# Designing a nanobody against a halobacterial output domain

A binder for this site has to cover hydrophobic side chains that lie among many carboxylates, and stripping water from a carboxylate is costly unless it receives a polar partner. The target is a halobacterial output domain-containing protein from Halobacteriales, possibly represented here by just one domain, and the binder is a nanobody. Structures are modelled, and computation, not measurement, decides whether a mutation strengthens, weakens or maintains binding.

Target sequence: MDDQWPDEGEPDDELPGETGSVEELLRSGDVLELEPDGTDLRLTERFEQAWHERIEQMRGGDRATRWLAASRGIDPDEMTVSDDEAFVLTHDGEQIGRWHSRAAFLATLVAEPVLNEWLSMDRLAELPDRQRSELPARLSMFLERCPICDTALTFTEDIAEDGTLSVSLDCHDCGATVASGFVEES

Starting nanobody: QVQLVESGGGLVQAGGSLRLSCAASGFKFETGTFHWYRQAPGKEREWVAAIIGSSGSTHYADSVKGRFTISRDNAKNTVYLQMNSLKPEDTAVYYCNVEIITGLRAGYDYWGQGTQVTVSS

Here is the predicted structure of the unmutated complex.
């Protein structure tokens, strides 16, 4: 941050991350809705189904990795896939992407085109670039079914040895972590 | 407005006990993950204990395991730190912290003002 006390006048009513405007977009756009108890959000049934159908179309074989390669102008036959501790794509010895699992890869890869079709491009363009680029991963925390095996997902909270709270969305059937993050916004 | 107010600090002899309280308001208490931290003069803030909102499971730093117990009372919206077998090295300002996951699975954390614990030898 090179100079940053020029923002001493920043309004205290600016909330971190401006997630309120993203949340409004997603709720008015029929992507998220309040749960019946009114305290949490969930995917609307229609959006969840659309996202899941696209995941199903993409999860066979190496279809999703080849689609990503093409979108980046990479020969898919020159890519290396590692699915050990994490799902990692490499080209010419350089890591081009890393995800918690193949399930996480599928969900995040598919989310952007589904959102583009579901919401108008003009509405998505209203979001700051960072919020827009992070949206697939944030929405993946709301998935109800595993992208690989369709098993219901479990939300888990745990504390690391240093006290850091970690949250994850996991499939108990295949063991994949579909989404994960530490809680950091304040 | 989320607010955390600590109390129960004071002066105690080595080997003694204290119970700290953290009264919380401004959010759905049961959903918060609460921590205690402490900071001795000239040292970095140190994590002490946590109780996870969703599961109620408790976690402790190695330096306090077996001596400190974190707990909560949902009816009173209060988290406690029972500190037993206190040592002079436990002397610090103790802070309550809560992490709340809301909205787009975004986490927010809030801090209390702290309460002084002094353990005399």
């Amino acid at each position: 941050m090179d100079d940053q006390w020029p923002d001493e006048g920043e309004p205290d009513d600016e909330l971190p991350g401006e997630t309120g405007s993203v949340e409004e977009l997603l709720r008015s756009g029929d992507v998220l809705e309040l749960e019946p108890d009114g305290t949490d959000l969930r995917l609307t049934e229609r959006f969840e189904q659309a996202w899941h159908e696209r995941i199903e179309q993409m999860r066979g074989g190496d279809r999703a990795t080849r689609w990503l390669a093409a979108s980046r102008g990479i020969d898919p036959d020159e890519m290396t896939v590692s699915d050990d501790e994490a799902f990692v794509l490499t080209h010419d010895g350089e890591q081009i992407g890393r995800w918690h699992s193949r399930a996480a890869f599928l969900a995040t890869l598919v989310a952007e085109p589904v959102l583009n079709e579901w919401l108008s491009m003009d509405r998505l363009a209203e979001l700051p670039d960072r919020q827009r680029s992070e949206l697939p991963a944030r929405l993946s925390m709301f998935l109800e079914r595993c992208p690989i095996c369709d098993t219901a997902l479990t939300f888990t909270e745990d504390i690391a040895e240093d006290g850091t709270l970690s949250v994850s969305l996991d499939c108990h059937d295949c063991g994949a972590t579909v989404a994960s993050g530490f809680v950091e916004e304040s | 407005q989320v607010q955390l107010v600590e109390s129960g600090g004071g002066l105690v002899q080595a080997g003694g006990s204290l119970r700290l309280s953290c009264a919380a308001s401004g959010f759905k208490f049961e959903t918060g993950t609460f921590h205690w931290y402490r900071q001795a003069p000239g040292k970095e803030r140190e994590w002490v204990a946590a109780i996870i909102g969703s599961s109620g499971s408790t976690h402790y730093a190695d330096s306090v395991k077996g001596r400190f117990t974190i707990s909560r009372d949902n009816a009173k919206n209060t988290v406690y730190l029972q500190m037993n077998s206190l040592k002079p090295e436990d002397t610090a300002v103790y802070y309550c912290n809560v992490e709340i996951i809301t909205g787009l699975r975004a986490g927010y954390d809030y801090w209390g003002q702290g309460t002084q614990v002094t353990v005399s030898s």

Residues are numbered sequentially along each chain, not by an antibody scheme. Initially, the nanobody's Trp47, Ala50, Ile52 and His59 gather around Ile159 on a target strand. Its CDR3 loop reaches the target's helices, where binder Leu104 and Arg105 meet target Phe142. Each variant is built on and compared with the running best, which begins as this design.

## 1. I52F/L104Y/Y108T

I52F/L104Y/Y108T brings a large predicted loss. In the starting binder, Ile52 in CDR2 lies along target Glu157, Asp158 and Ile159. In CDR3, Leu104 rests against target Val22, Leu26 and Phe142, and Tyr108 against target Pro16. The new aromatic rings may be too bulky, but the variant cannot be placed reliably, and no single mutation can be blamed.

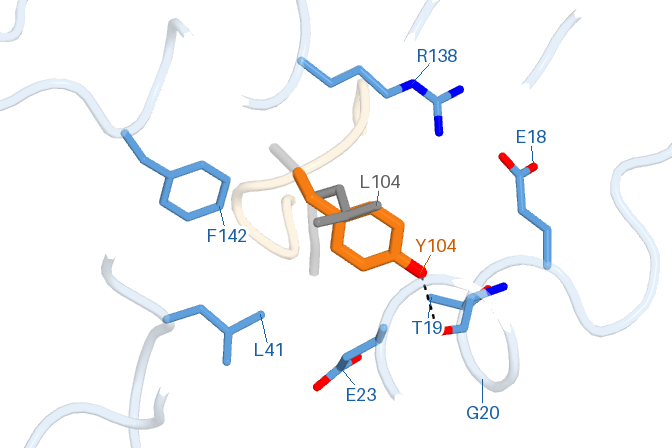
L104Y, with the old side chain gray, the new one orange, and target residues including Glu23, Arg138 and Phe142 blue. In every panel, a dashed line is a polar contact in that particular model; the description keeps to bonds found in a majority of the models.

## 2. I52Y

I52Y alone ranks far lower. Isoleucine's packing along target Glu157 to Ile159 gives way to an uncertain binding mode. This stretch of strand probably accommodates a compact hydrocarbon more readily than a long phenolic side chain.

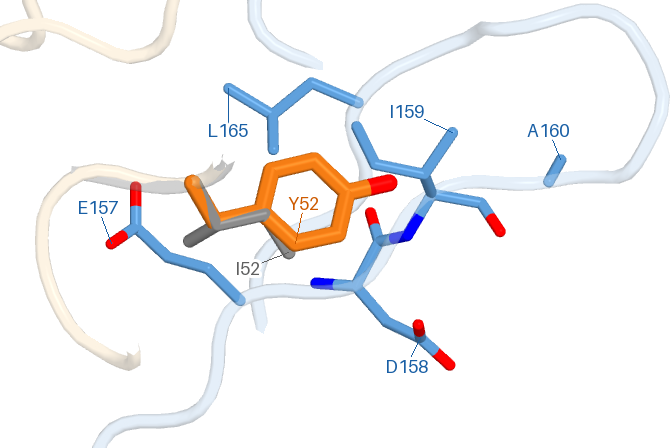
I52Y overlaid on the earlier pose, beside target Glu157, Asp158 and Ile159.

## 3. D109E

D109E leaves predicted affinity essentially unchanged and is not kept. Asp109 in CDR3 hydrogen-bonds to target Ser186, whereas the longer glutamate only grazes target Glu185. That hydrogen bond appears to be worth little, perhaps because water readily replaces it.

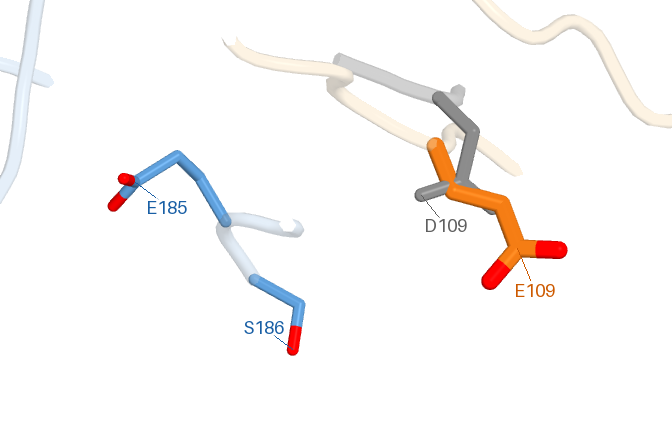
D109E near target Glu185 and Ser186.

## 4. A50L/G103M/L104V

A50L/G103M/L104V is expected to reduce affinity sharply. Ala50 in CDR2 originally touches target Ile159, while Gly103 in CDR3 skims target Glu23, Leu41 and Phe142. Enlarging both could crowd the interface, and shortening binder Leu104 could withdraw it from the target helices. No dependable complex emerges to separate these possibilities.

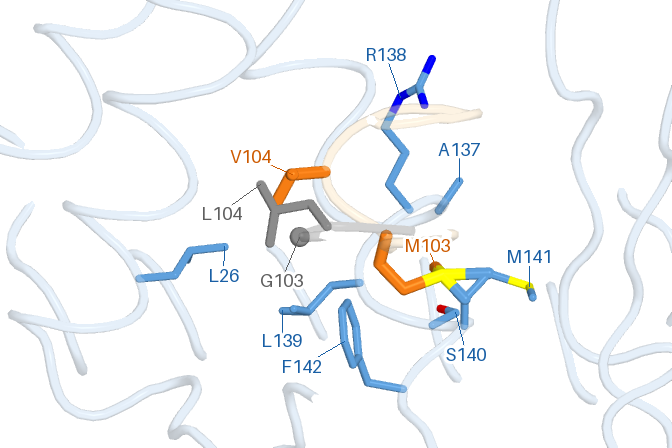
L104V and G103M with target Leu26, Arg138 and Phe142.

## 5. I52L/G103I

By the score, I52L/G103I is far inferior. Leucine moves the branch point of the side chain that lies on target Glu157 to Ile159. Isoleucine adds bulk near target Phe142 and restricts a backbone that glycine leaves flexible. Either could spoil the fit, though the new contacts remain unresolved.

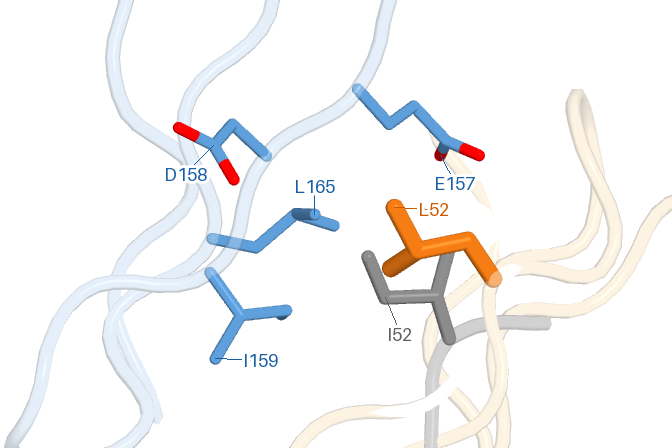
I52L beside target Glu157, Asp158, Ile159 and Leu165.

## 6. I52N/E99Y/R105Y

I52N/E99Y/R105Y is expected to hurt severely. Beforehand, Glu99 in CDR3 leans on target Leu165, and binder Arg105 pairs with target Asp40 while lying against Met141 and Phe142. The variant, which has no trustworthy pose, gives up that positive charge, enlarges position 99 and makes position 52 polar. Any of these might contribute.

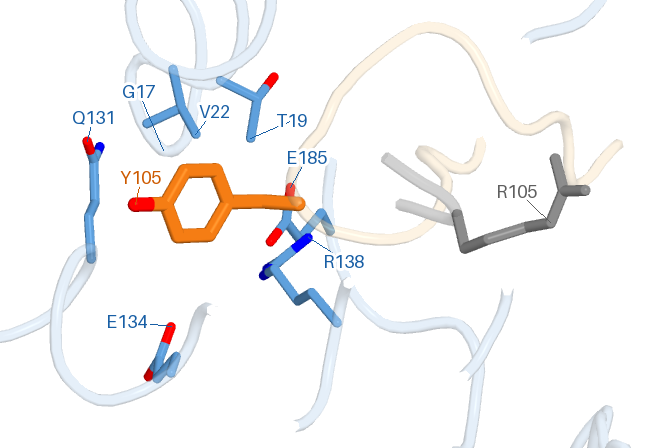
R105Y overlaid on the earlier pose, with target Thr19, Val22 and Arg138.

## 7. H35D/I101F/G107S

A large predicted loss follows H35D/I101F/G107S. His35 in CDR1 initially brushes target Ile159 and Gly163. In CDR3, Ile101 packs against target Val183, which binder Gly107 only just reaches. Another carboxylate facing an acidic protein could be unfavorable, as could the larger loop residues, but the model is too uncertain to tell.

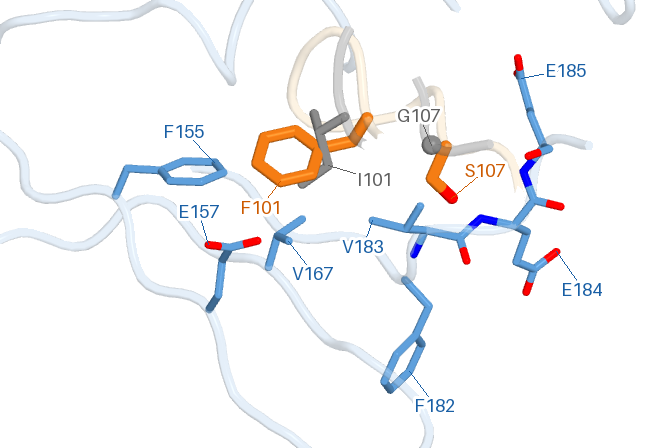
I101F and G107S overlaid on the earlier pose, near target Phe155, Val167 and Val183.

## 8. I52N/Y108V

I52N/Y108V ranks much lower than the running best. Asparagine offers an amide where isoleucine presents hydrocarbon to target Ile159, and valine removes the ring that meets target Pro16. Poorer nonpolar packing is a plausible cause, although no reliable arrangement is found.

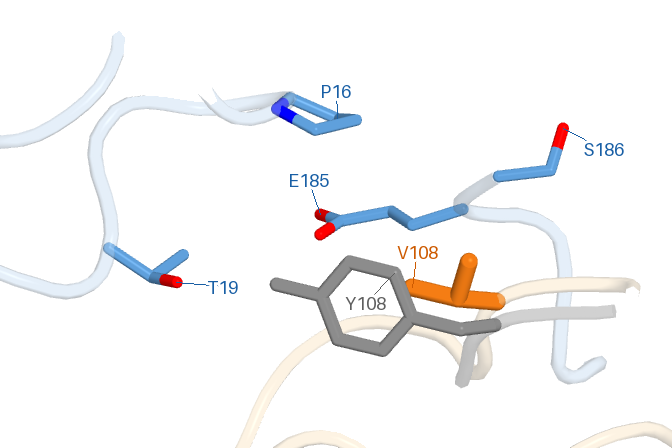
Y108V overlaid on the earlier pose, with target Pro16, Thr19 and Ser186.

## 9. H35Y

On its own, H35Y is expected to reduce affinity greatly. The histidine makes only glancing contact with target Ile159 and Gly163, yet with tyrosine the nanobody no longer docks convincingly. The position may have little spare room, or may support the neighboring binder loops.

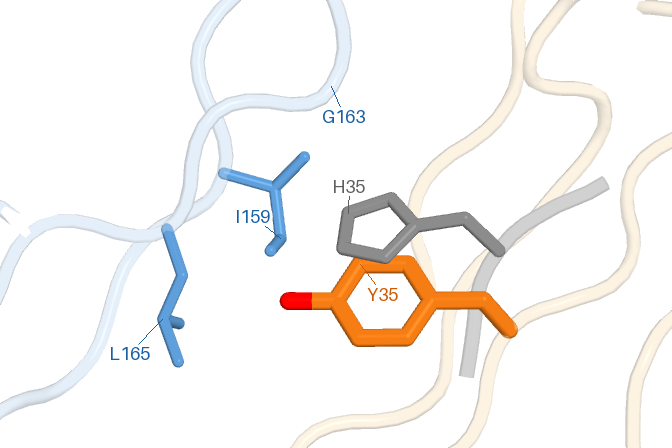
H35Y near target Ile159, Gly163 and Leu165.

## 10. S54H/Y108R

S54H/Y108R is inferior by the score. Ser54 in CDR2 hydrogen-bonds to target Glu157, which histidine merely brushes, and binder Arg108 finds no lasting partner in place of target Pro16. As the nanobody shifts, its Trp47 gains target Glu161 and its Arg105 leaves target Met141. Added positive charge apparently fails to make up for the lost contacts.

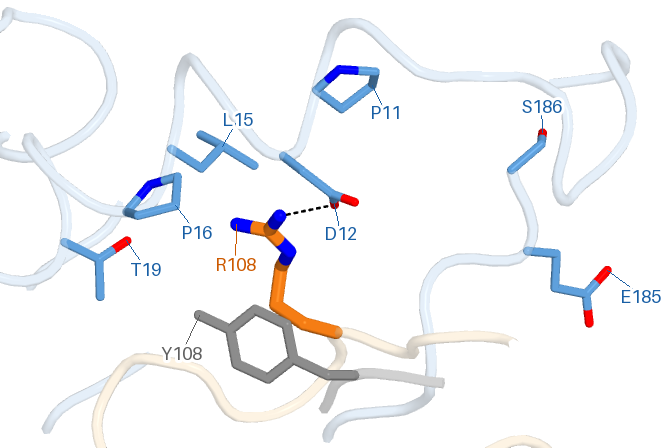
Y108R with target Asp12, Pro16 and Glu185.

## 11. I52H/E99D/I101L

For I52H/E99D/I101L, the predicted loss is large. The original side chains pack against target Glu157 to Ile159, Leu165 and Val183, respectively, and their replacements cannot be located with confidence. Although the CDR3 mutations are chemically mild, altering polarity, reach and branching together may disrupt the fit to the strands.

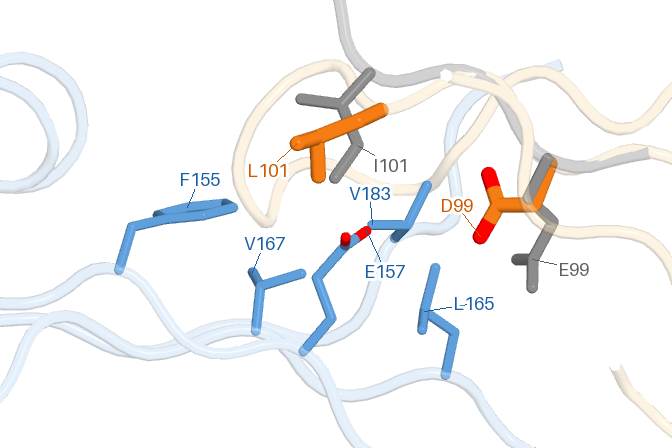
I101L and E99D overlaid on the earlier pose, beside target Leu165, Val167 and Val183.

## 12. G103D

G103D is expected to hurt badly. The glycine sits just within reach of target Glu23, Leu41 and Phe142, and the aspartate variant yields no credible complex. Repulsion from Glu23 is possible. However, the variants with neutral methionine or isoleucine here also fare poorly, so limited space or a need for glycine's backbone freedom is the broader inference.

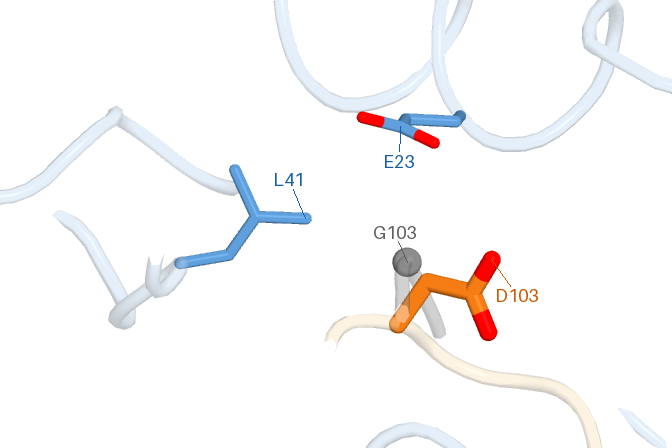
G103D beside target Glu23 and Leu41.

## 13. G107A

G107A gives a predicted gain and becomes the running best. Where glycine hardly meets target Val183, alanine forms backbone-to-backbone hydrogen bonds with target Phe182 and Glu184. The pose adjusts, bringing binder Ile101 onto target Val167 and binder Ala106 onto target Glu184, while binder Arg105 hydrogen-bonds to the backbone of target Leu41. A methyl group cannot make hydrogen bonds, so it probably acts by favoring a loop shape that pairs with the target backbone.

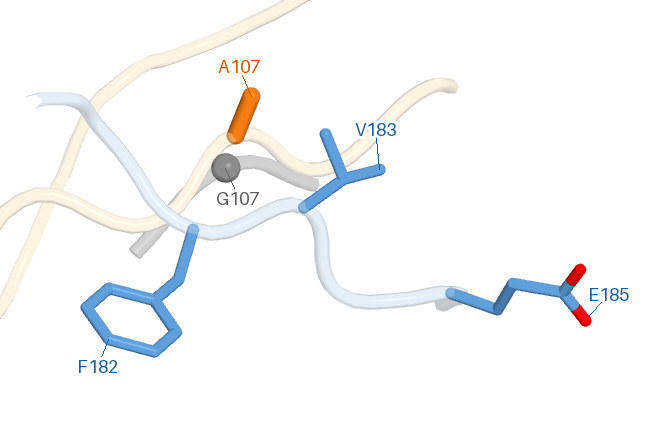
G107A with target Phe182, Val183 and Glu185.

## 14. R105F/Y110T

Added to G107A, R105F/Y110T ranks far lower. Arginine's polar links to target Asp40 and Leu41 and its packing against Met141 and Phe142 are exchanged for phenylalanine contacts with target Thr19 and Arg138. In the shifted pose, binder Ala107 loses its bond to target Phe182. Binder position 110 has no stable target contact before or after, making R105F the likelier cause, though Y110T could affect the loop indirectly.

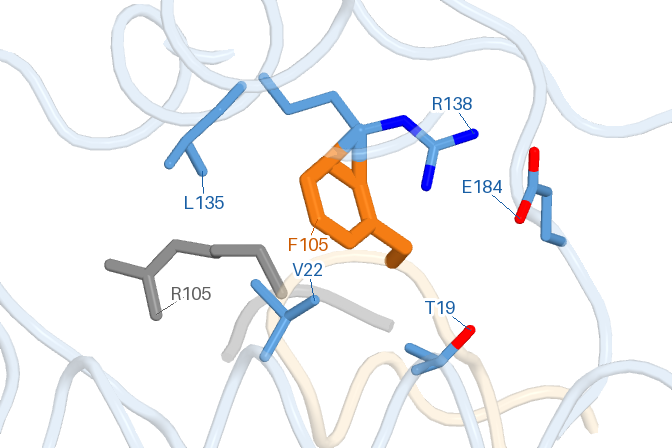
R105F with the old binder overlaid on the new pose, near target Thr19, Val22 and Arg138.

## 15. R105G

R105G is far inferior by the score. Removing the side chain eliminates the salt bridge to target Asp40 and the packing on the target helix, leaving a faint contact with target Val183. Binder Ala107 also loses its backbone bonds to target Phe182 and Glu184, which suggests that arginine helps hold this part of CDR3 in register.

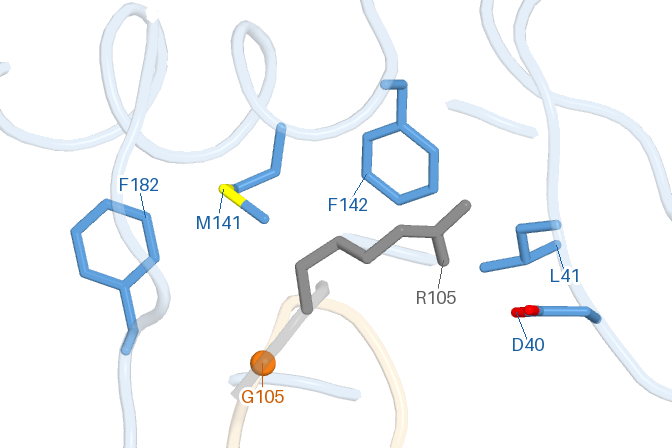
R105G with target Asp40, Leu41, Met141 and Phe142.

## 16. T33V/T102R/D109S

T33V/T102R/D109S is expected to enhance affinity, and these mutations join G107A in the running best. In CDR1, Val33 keeps threonine's contact with target Leu165 while replacing a hydroxyl with a methyl, a reasonable match for leucine. In CDR3, Arg102 lightly touches target Thr39 where threonine has no steady partner, and Ser109 gives up a backbone hydrogen bond to target Ser186.

The nanobody resettles, moving its Ile101 from target Val167 to Phe155 and Glu157, and its Leu104 backbone bonds to target Arg138. Hydrogen bonds from the binder's Ser54 backbone to target Glu157 and from its Arg105 to target Leu41 disappear. A more positive net charge may suit the acidic surface, but the individual contributions are not isolated.

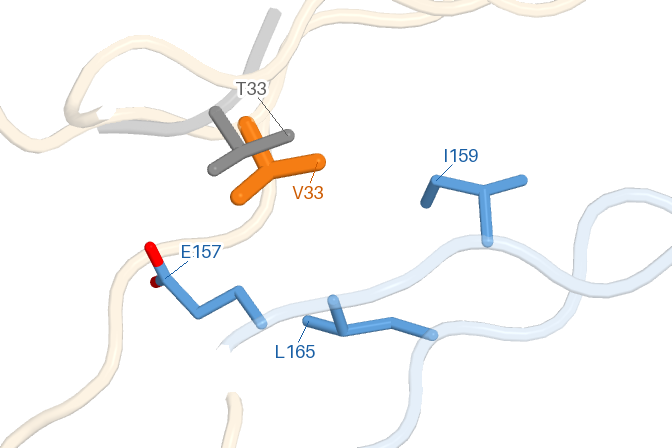
T33V beside target Glu157, Ile159 and Leu165.

## 17. I52R/S109G

I52R/S109G produces a steep predicted loss. Binder Arg52 still touches target Ile159 and gains a salt bridge to Glu157 and a hydrogen bond to its backbone. Gly109, unlike the serine, bonds through its backbone to target Ser186. However, the binder's Trp47 and Ala50 leave target Ile159, and its Ser54 loses the hydrogen bond to target Glu157. The new contacts, including some packing elsewhere, seem not to compensate for disturbing this cluster.

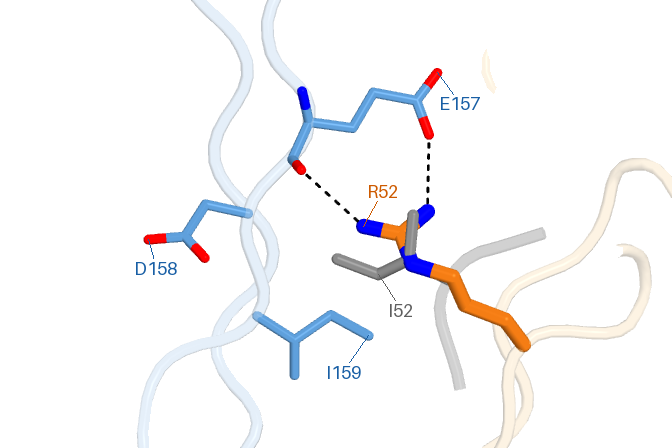
I52R with target Glu157, Asp158 and Ile159.

## 18. A106T/Y108D

A106T/Y108D ranks higher and is carried forward. In CDR3, Ala106 rests on target Glu185, whereas threonine both packs against and hydrogen-bonds to target Thr19. Binder Tyr108, by now without a steady partner, becomes an aspartate that hydrogen-bonds to target Ser186. Both short polar side chains thus find partners, which may explain their joint benefit.

With the accompanying shift, binder Arg102 forms a salt bridge with target Glu23, and binder Ile101 and Leu104 reach target Leu165 and Leu139, respectively. Binder Arg105 leaves target Asp40, Phe142 and Phe155, so its original salt bridge appears dispensable in this pose.

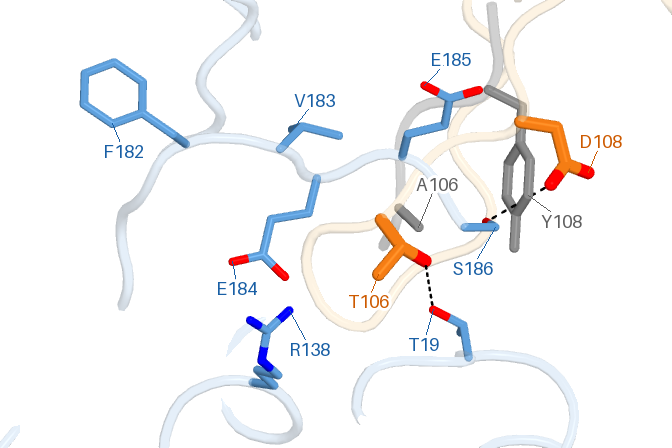
A106T and Y108D near target Thr19, Glu185 and Ser186.

## The resulting design

The overall best is variant 18, which carries T33V/T102R/A106T/G107A/Y108D/D109S. It ranks far higher than the starting nanobody, and its interface is predicted with confidence.

Final sequence: QVQLVESGGGLVQAGGSLRLSCAASGFKFETGVFHWYRQAPGKEREWVAAIIGSSGSTHYADSVKGRFTISRDNAKNTVYLQMNSLKPEDTAVYYCNVEIIRGLRTADSYWGQGTQVTVSS

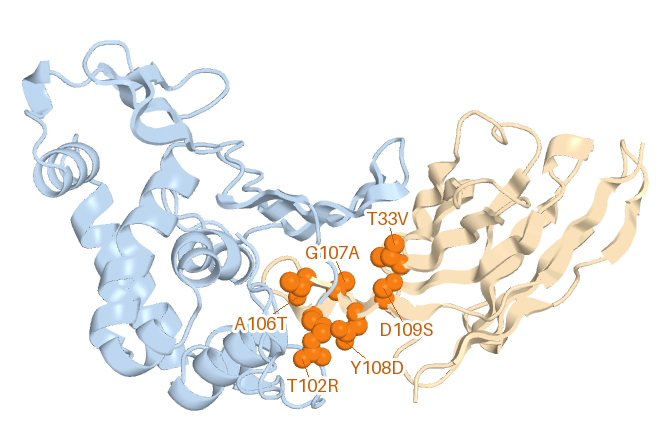
The whole final complex, with the target pale blue, the binder pale orange, and side chains that differ from the start as orange spheres.

## What this target wants from a binder

On the target's strands, the predictions favor close nonpolar packing. Binder Trp47, Ala50, Ile52 and His59 surround target Ile159, binder Val33, Glu99 and Ile101 cover target Leu165, and binder Ser54 supplies a small hydrogen-bonding group for target Glu157. Isoleucine is the safest choice at binder position 52: every variant replacing it ranks far lower, although only tyrosine is tested alone.

In CDR3, the predictions favor glycine at 103, leucine at 104 against the hydrophobic helix surface, and arginine at 105, long enough to lie along target Met141 and bond to the Phe182 backbone. Alanine at 107, the only mutation with an isolated predicted gain, ends up pairing with the backbone of target Glu184 and Ser186. Binder Arg102, Thr106 and Asp108 offer polar partners to target Glu23, Thr19 and Ser186, though each is favored only as part of a combination. Binder position 109 appears more tolerant.

The models argue against tyrosine at binder positions 35 and 52, adding a side chain at 103, and removing the arginine at 105. Even on this acidic target, they give no support to gaining a salt bridge at the expense of the packing around target Ile159.